# Shaping a nanobody against a nucleotidyltransferase domain protein

Target, a nucleotidyltransferase domain protein from Coriobacteriia: MGDTVVSLAQLEDELKRLVGKYHAQAAYLFGSYARSEAHPDSDLDVLIVGGPDFHAPNVFAIAEELHLRFQKPVDVYEIREIERESLFYGSVMRDRLRVAWSKTTPTASPPSGAWDLSSSLMCENTG

Starting nanobody: DVQLVESGGGLVQAGGSLRLSCAASGFTFSNYYMYWGRQAPGKGREWVSGISSRGRPAAYASSVKGRFTISRDNAKNTLYLQMNNLKPEDTALYYCVKLIPSESGSDDDIVLYEYWGQGTQVTVSS

Predicted starting complex, target first:
């Protein structure tokens, strides 16, 4: 019973927040959500355009937050990780629906070597 | 409790191959993204590769792309890293990593932390 279709408005709101939080340039839906064909058991399929300053591991944090918030299986891709010659790339580019974009371009890479998230883990696991 | 136990490291000559494994327990492995990190002597931790809960998509640091392949077996709760064409600069302690939501977060403000496993040493000689 918690197994519903996430509304486009909910996805837009959350993806706008995540694009800002993780310094991406844009987010798109693709797959069944973008085609308005989603079922309660459908995956969330998200394409991130990170830009030149985007740190690729941030897609994993975006995916985890989407999963935790919506309780759906989530596939998050950064555009440079998709093989341009694949049928999948063609499908994604045909289906994509832009749902979020940054109003300011991120100017810095994530901290080198030490991910933002690693220091937080030390605080939470002292119990 | 979350537990991540890496294995499969060792000494190998440049150009060789190794396959790392990470046995996971204490959580529903198939629900979560997983990734590998590493730490070379005298250097900070760096991200190596990550993989979605279902095994696609997968992503790689530029320094390992084309040489390393991440995979997972959700029935065995195991994450893998196949490392081919190894180079001396790949020498590092390799860790399996999971993101964990903080109890201090909320639905409106999720805070994520990294949980790093025990590590397995990979040493690549020239």
């Amino acid at each position: 019973m918690g197994d519903t279709v996430v509304s486009l408005a909910q996805l837009e709101d959350e993806l706008k927040r995540l694009v800002g939080k993780y310094h991406a340039q844009a987010a798109y839906l693709f797959g069944s959500y973008a085609r308005s064909e989603a079922h309660p058991d459908s995956d969330l399929d998200v394409l991130i355009v990170g830009g030149p300053d985007f740190h690729a591991p941030n897609v994993f944090a975006i995916a985890e937050e989407l999963h935790l918030r919506f309780q759906k299986p989530v596939d998050v891709y950064e555009i440079r990780e998709i093989e341009r010659e694949s049928l999948f790339y063609g499908s994604v580019m045909r289906d994509r629906l832009r749902v979020a974009w940054s109003k300011t371009t991120p100017t810095a890479s994530p901290p080198s070597g030490a991910w933002d998230l690693s220091s937080s883990l030390m605080c939470e696991n002292t119990g | 409790d979350v537990q991540l136990v890496e294995s499969g490291g060792g000494l190998v000559q440049a150009g060789g191959s190794l396959r790392l494994s990470c046995a996971a327990s204490g959580f529903t492995f198939s629900n979560y993204y997983m990734y590998w990190g590493r730490q070379a002597p005298g250097k900070g931790r760096e991200w190596v590769s990550g993989i979605s809960s279902r095994g696609r998509p997968a992503a790689y640091a530029s320094s390992v792309k084309g040489r390393f392949t991440i995979s997972r077996d959700n029935a065995k709760n195991t994450l893998y890293l196949q490392m081919n064409n190894l180079k001396p600069e790949d020498t590092a302690l390799y860790y399996c990593v999971k993101l964990i939501p903080s109890e201090s977060g909320s639905d409106d403000d999720i805070v994520l932390y990294e949980y790093w496993g025990q590590g397995t040493q990979v040493t690549v000689s020239s």

The target site combines a helical surface, including K21, F60, A61, E64, E65 and L68, with a strand from V74 to Y77 and loop residue D43. Both chains are numbered sequentially, without an antibody scheme. All structures and binding outcomes here are computed, not measured.

Each variant mutates the running best, initially the starting nanobody. Mutations are discarded unless said to carry forward.

## CDR2 beside the strand, CDR3 along the helices

What does S52->K + P101->L do? Binder S52 grazes target D75, while binder P101 rests against target L68.

Result: Predicted affinity decreases sharply, and no reliable binding arrangement emerges. Neither mutation can be blamed individually.

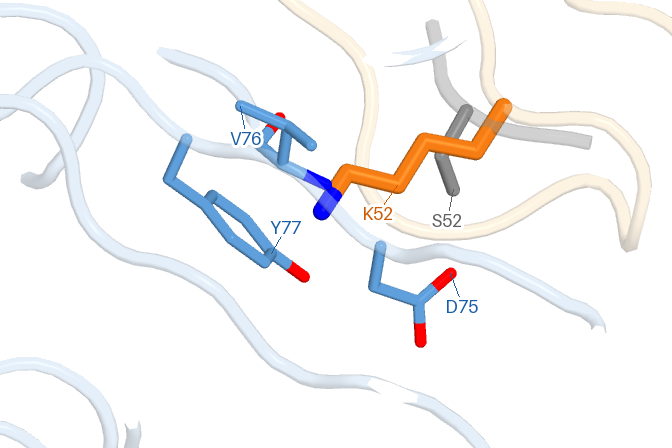
S52->K, with the old side chain gray, the new one orange and target D75, V76 and Y77 blue. Each close-up shows one of several predicted models, with close polar atoms joined by dashes; a bond that most other predictions lack is treated as absent in the text.

How does I110->L fare? Binder I110 lies against target E65 and L68, and its backbone hydrogen-bonds to target K21.

Result: The variant is predicted to bind far worse, with its placement uncertain. Leucine matches isoleucine in size, so branching probably matters.

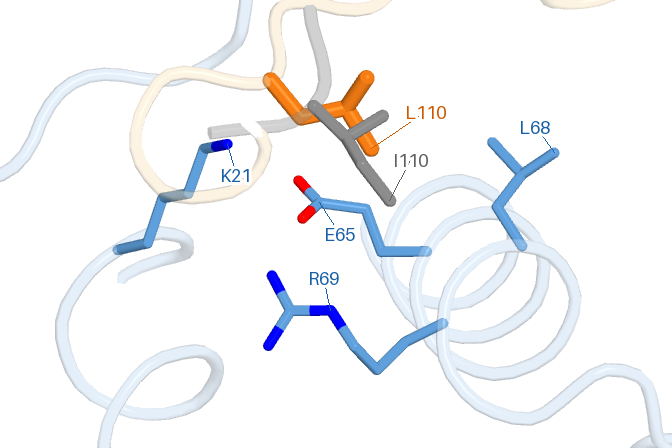
I110->L near target K21, E65, L68 and R69.

What happens with L112->H? Binder L112 sits against target A61 and E64.

Result: Predicted binding is greatly reduced, with no dependable pose. A polar ring may fit poorly where leucine covers alanine's methyl group.

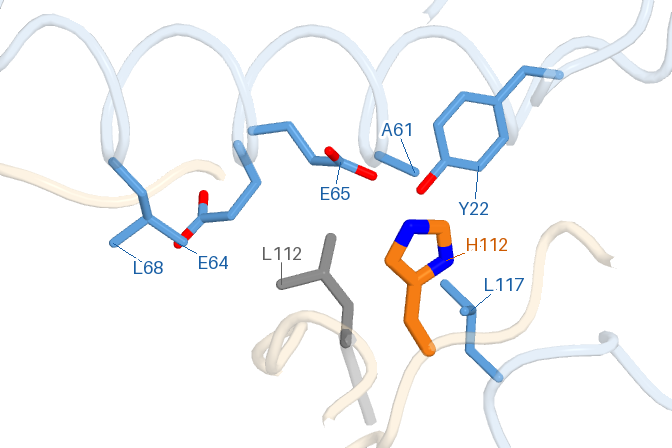
L112->H laid onto the earlier pose, with target A61, E64 and E65.

What is the effect of Y113->T? Binder Y113 has no persistent target contact.

Result: The mutation is predicted to weaken binding. Threonine makes no lasting contact either, but the binder shifts, separating its W47 from target F60 and its P57 from target D75. Tyrosine may support CDR3's shape.

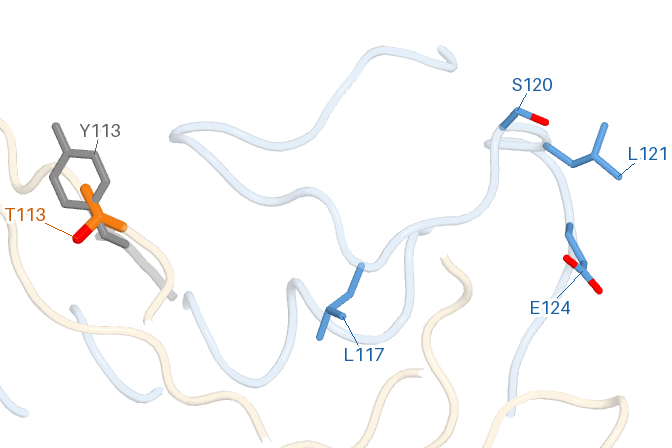
Y113->T with target L117, S120, L121 and E124.

What does P57->V + L112->H do? Binder P57 touches target D75 and Y77, and binder L112 touches target A61 and E64.

Result: The pair is predicted to be very damaging and gives no trustworthy arrangement. L112->H alone behaves similarly, so this says little about valine.

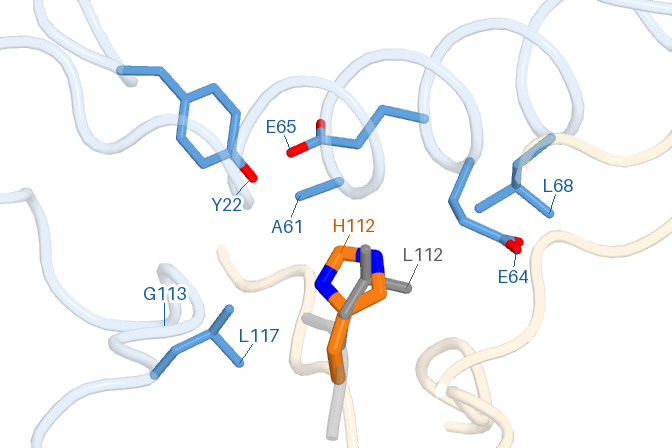
L112->H among target Y22, A61, E64 and E65.

How does P101->R fare? Binder P101 contacts target L68.

Result: Predicted binding is essentially unchanged, and the running best stays. Arginine still meets L68, perhaps using its hydrocarbon stem in place of proline's ring.

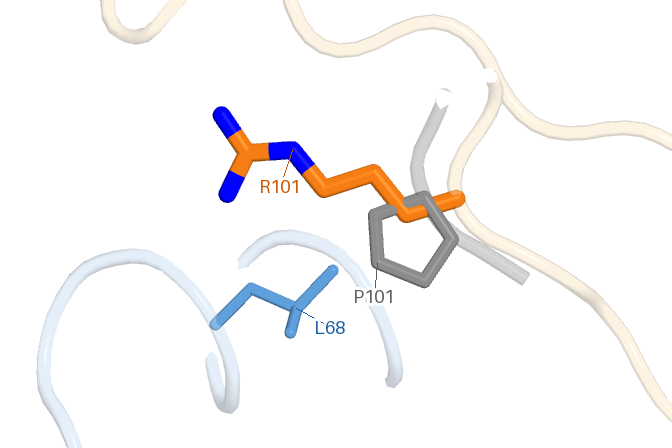
P101->R beside target L68.

What happens with S52->V? Binder S52 makes only glancing contact with target D75.

Result: Predicted affinity decreases steeply, and the binder cannot be placed reliably. A branched, nonpolar side chain may crowd this spot beside the strand.

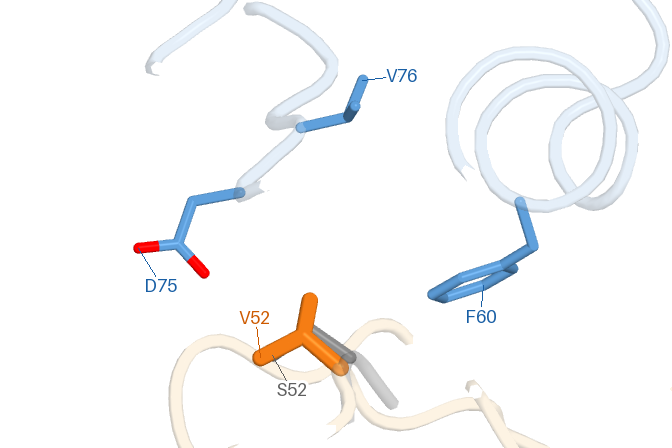
S52->V near target F60, D75 and V76.

What follows from P57->V + P101->R? The first proline lies against target D75 and Y77, the second against target L68.

Result: Predicted binding is improved, and both mutations carry forward in the new running best. Each position keeps its partners, but the pose moves and binder R56 gains a salt bridge to target D43. Since P101->R alone is neutral, valine probably contributes, alone or with arginine, perhaps by freeing the CDR2 backbone.

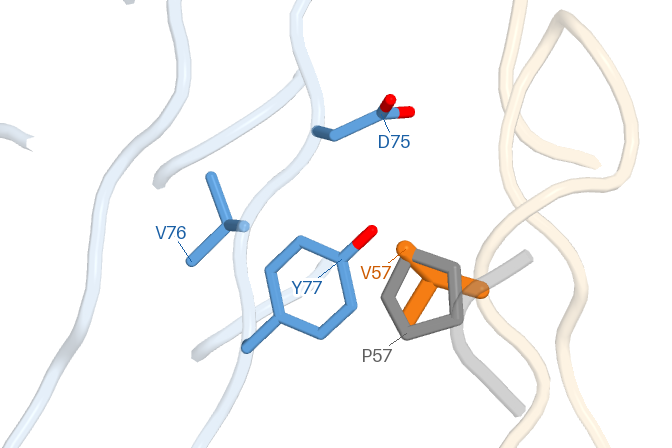
P57->V beside target D75, V76 and Y77.

How does L112->H fare in this background? Binder L112 still meets target A61 and E64.

Result: It is predicted to weaken binding greatly, leaving no credible pose. The retained mutations apparently cannot compensate for losing leucine.

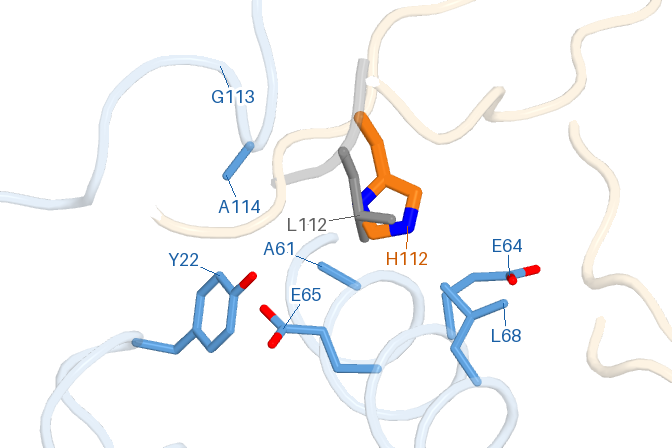
L112->H with target A61, E64, E65 and L68.

What about L112->I, at the same contact with target A61 and E64?

Result: This variant is predicted to bind far worse, and its placement is unresolved. Hydrophobicity alone seems insufficient, since branching nearer the backbone may spoil the fit.

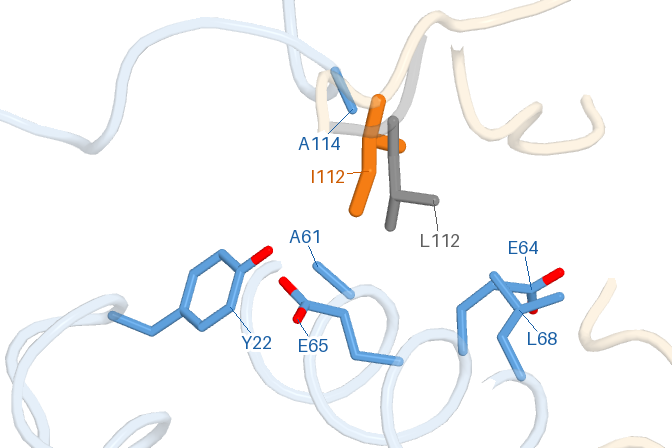
L112->I laid onto the earlier pose, with target A61, E64 and E65.

## Around target F60 and its flanking contacts

What does Y33->A do? Binder Y33, in CDR1, touches target F60, A63 and V74 and hydrogen-bonds to the backbone of target V74 and V76.

Result: Predicted affinity increases, and A33 joins the running best. Alanine keeps only the F60 contact. The binder resettles, bringing its S52 and V57 onto F60, while its L99 leaves target E64. Removing the large ring may let CDR2 close around F60, outweighing the lost hydrogen bonds.

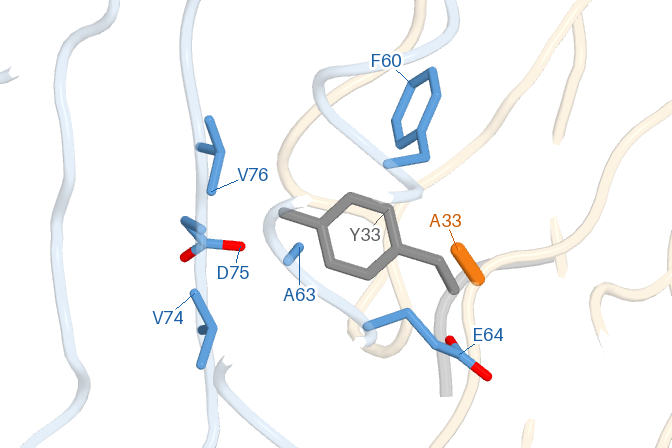
Y33->A with target F60, A63, V74 and V76.

With A33 present, what does L112->H do? The leucine rests on target A61 and E64.

Result: Predicted binding is sharply reduced. Histidine hydrogen-bonds to E64, and binder V57 reaches target V76 in a shifted pose. However, binder L99, D107 and D109 lose their respective contacts with target A61, R69 and K21, probably a greater cost.

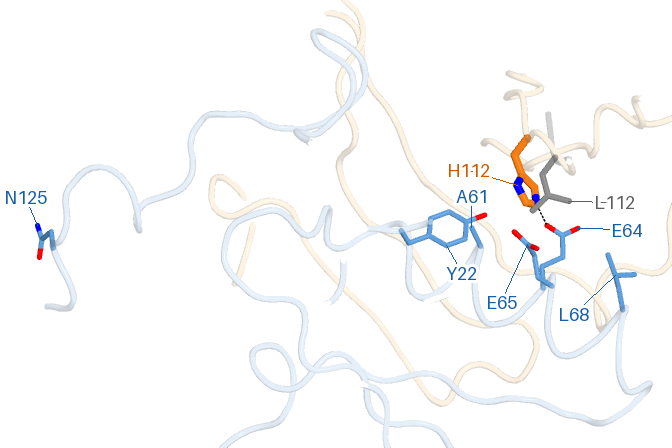
L112->H near target Y22, A61, E64 and L68.

How does S52->H + D108->E fare? Binder S52 now contacts target F60, while binder D108 brushes target R17 and R69.

Result: Together they are predicted to be highly damaging. Histidine hydrogen-bonds to target V76's backbone and touches target Y77, while glutamate only skims R69. As the binder moves, its A59 meets target E81 and its V57 leaves F60. Disturbed packing around F60 is plausible, but neither mutation is isolated.

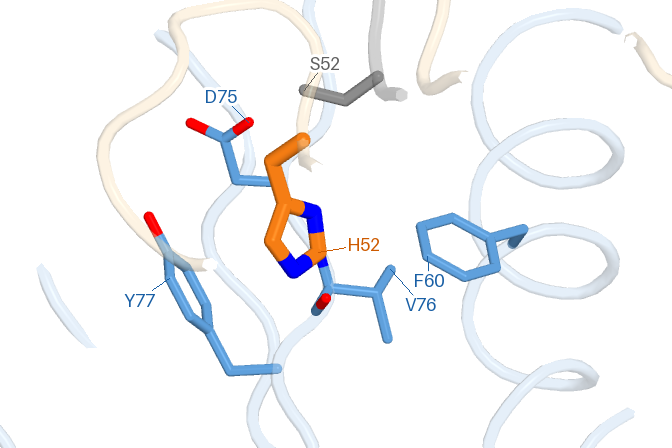
S52->H with target F60, D75, V76 and Y77.

What happens with I110->E? Binder I110 covers target E65 and L68 and bonds through its backbone to target K21.

Result: Predicted affinity decreases greatly. Glutamate finds no stable partner, and the altered pose separates binder D107, D109 and L112 from target R69, K21 and A61, respectively. Lost nonpolar contact and repulsion from E65 may both contribute.

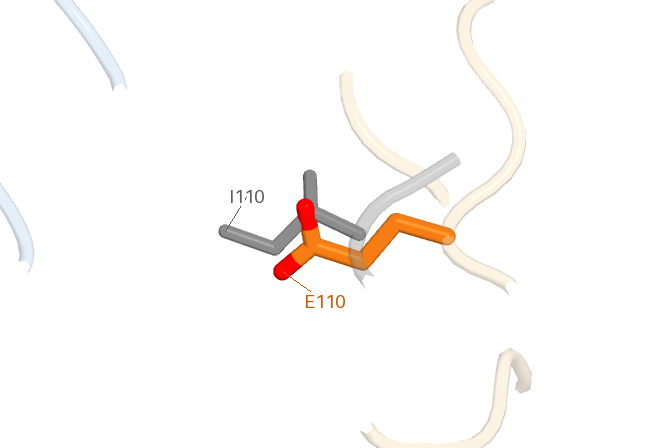
I110->E, with the old binder laid onto the new pose and no target residue close enough to draw.

What is the effect of R54->E? Binder R54 forms a salt bridge with target D43 and touches target P73.

Result: The variant is predicted to bind worse. The pose shifts, and glutamate sits near the likewise negative D43, probably replacing attraction with repulsion.

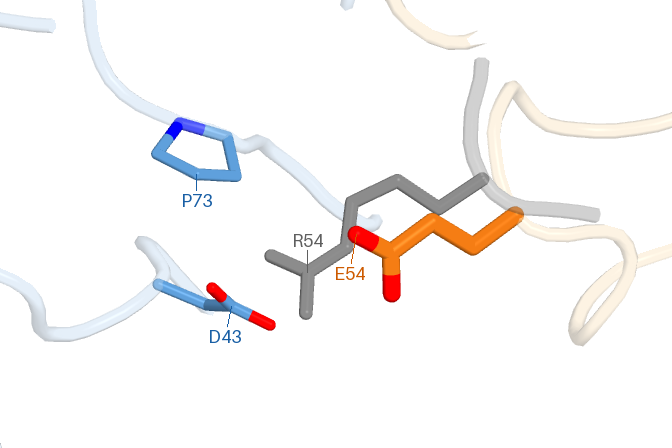
R54->E beside target D43 and P73.

## The helical face around target E64 and L68

What does I110->A do to a position that contacts target K21, E65 and L68?

Result: It is predicted to weaken binding severely. Alanine holds no lasting contact, and the displaced binder loses its D107, D109 and L112 links to target R69, K21 and E64, respectively. No charge is added, suggesting that isoleucine's shape itself anchors the loop.

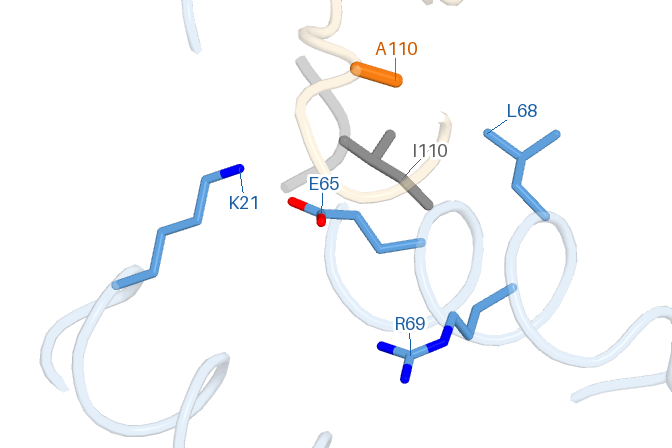
I110->A with target K21, E65, L68 and R69.

How does Y32->H fare? Binder Y32, in CDR1, leans against target E64.

Result: The mutation is predicted to be advantageous and enters the running best. Histidine keeps the E64 contact and adds a hydrogen bond to it. Binder Y35 gains a hydrogen bond to target P57's backbone and binder L112 reaches target E65, while binder W47 leaves target W115. The smaller ring may position a hydrogen-bond donor better for glutamate.

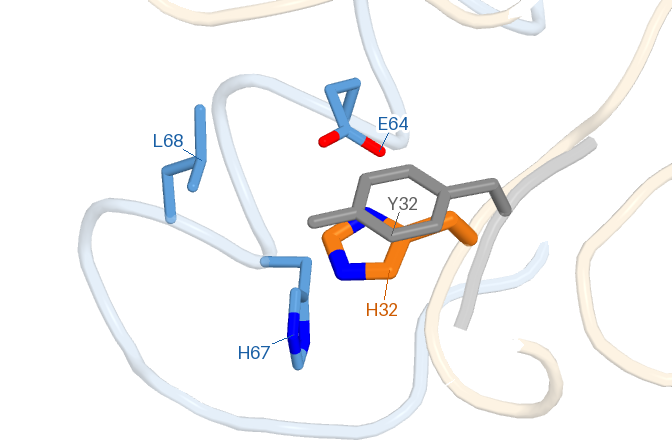
Y32->H near target E64, H67 and L68.

Alongside H32, what does L112->H do? The leucine now touches target A61, E64 and E65.

Result: Predicted binding is greatly reduced. H112 retains only E65. In the shifted pose, binder A33's backbone hydrogen-bonds to target E64, but binder H32 loses E64 and binder N31 loses target H67. Leucine seems to help seat CDR1 as well as CDR3.

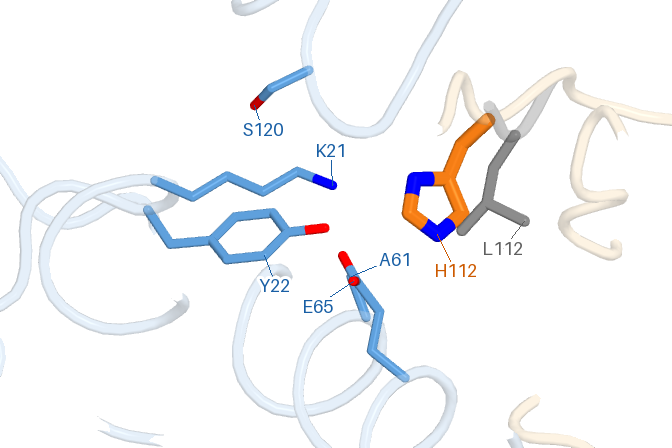
L112->H, with the old binder laid onto the new pose, near target K21, A61 and E65.

## What this target wants from a binder

The overall best carries Y32->H + Y33->A + P57->V + P101->R. It is predicted to bind far better than the start, with a confidently modelled interface.

Its sequence: DVQLVESGGGLVQAGGSLRLSCAASGFTFSNHAMYWGRQAPGKGREWVSGISSRGRVAAYASSVKGRFTISRDNAKNTLYLQMNNLKPEDTALYYCVKLIRSESGSDDDIVLYEYWGQGTQVTVSS

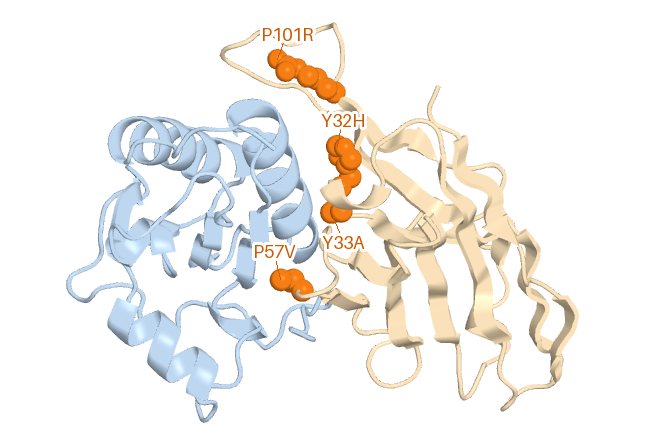
The whole final complex, with the target pale blue, the binder pale orange and the changed side chains as orange spheres.

Along the helices, the predictions favor precisely shaped nonpolar side chains: binder I110 against target E65 and L68, and binder L112 against target A61, E64 and E65. They also favor a compact hydrogen-bond donor at binder position 32, facing target E64. Binder position 101 accepts proline or arginine.

Around target F60, they favor small or modest side chains, namely binder A33, S52 and V57. Complementary charges complete the modelled interface: binder R54 and R56 pair with target D43 and D75, and binder D109 with target K21.

The predictions argue against enlarging binder S52, reversing the charge of R54, replacing Y113 with threonine, or exchanging I110 or L112 even for an isomer. A new hydrogen bond appears worthwhile only when the surrounding packing survives.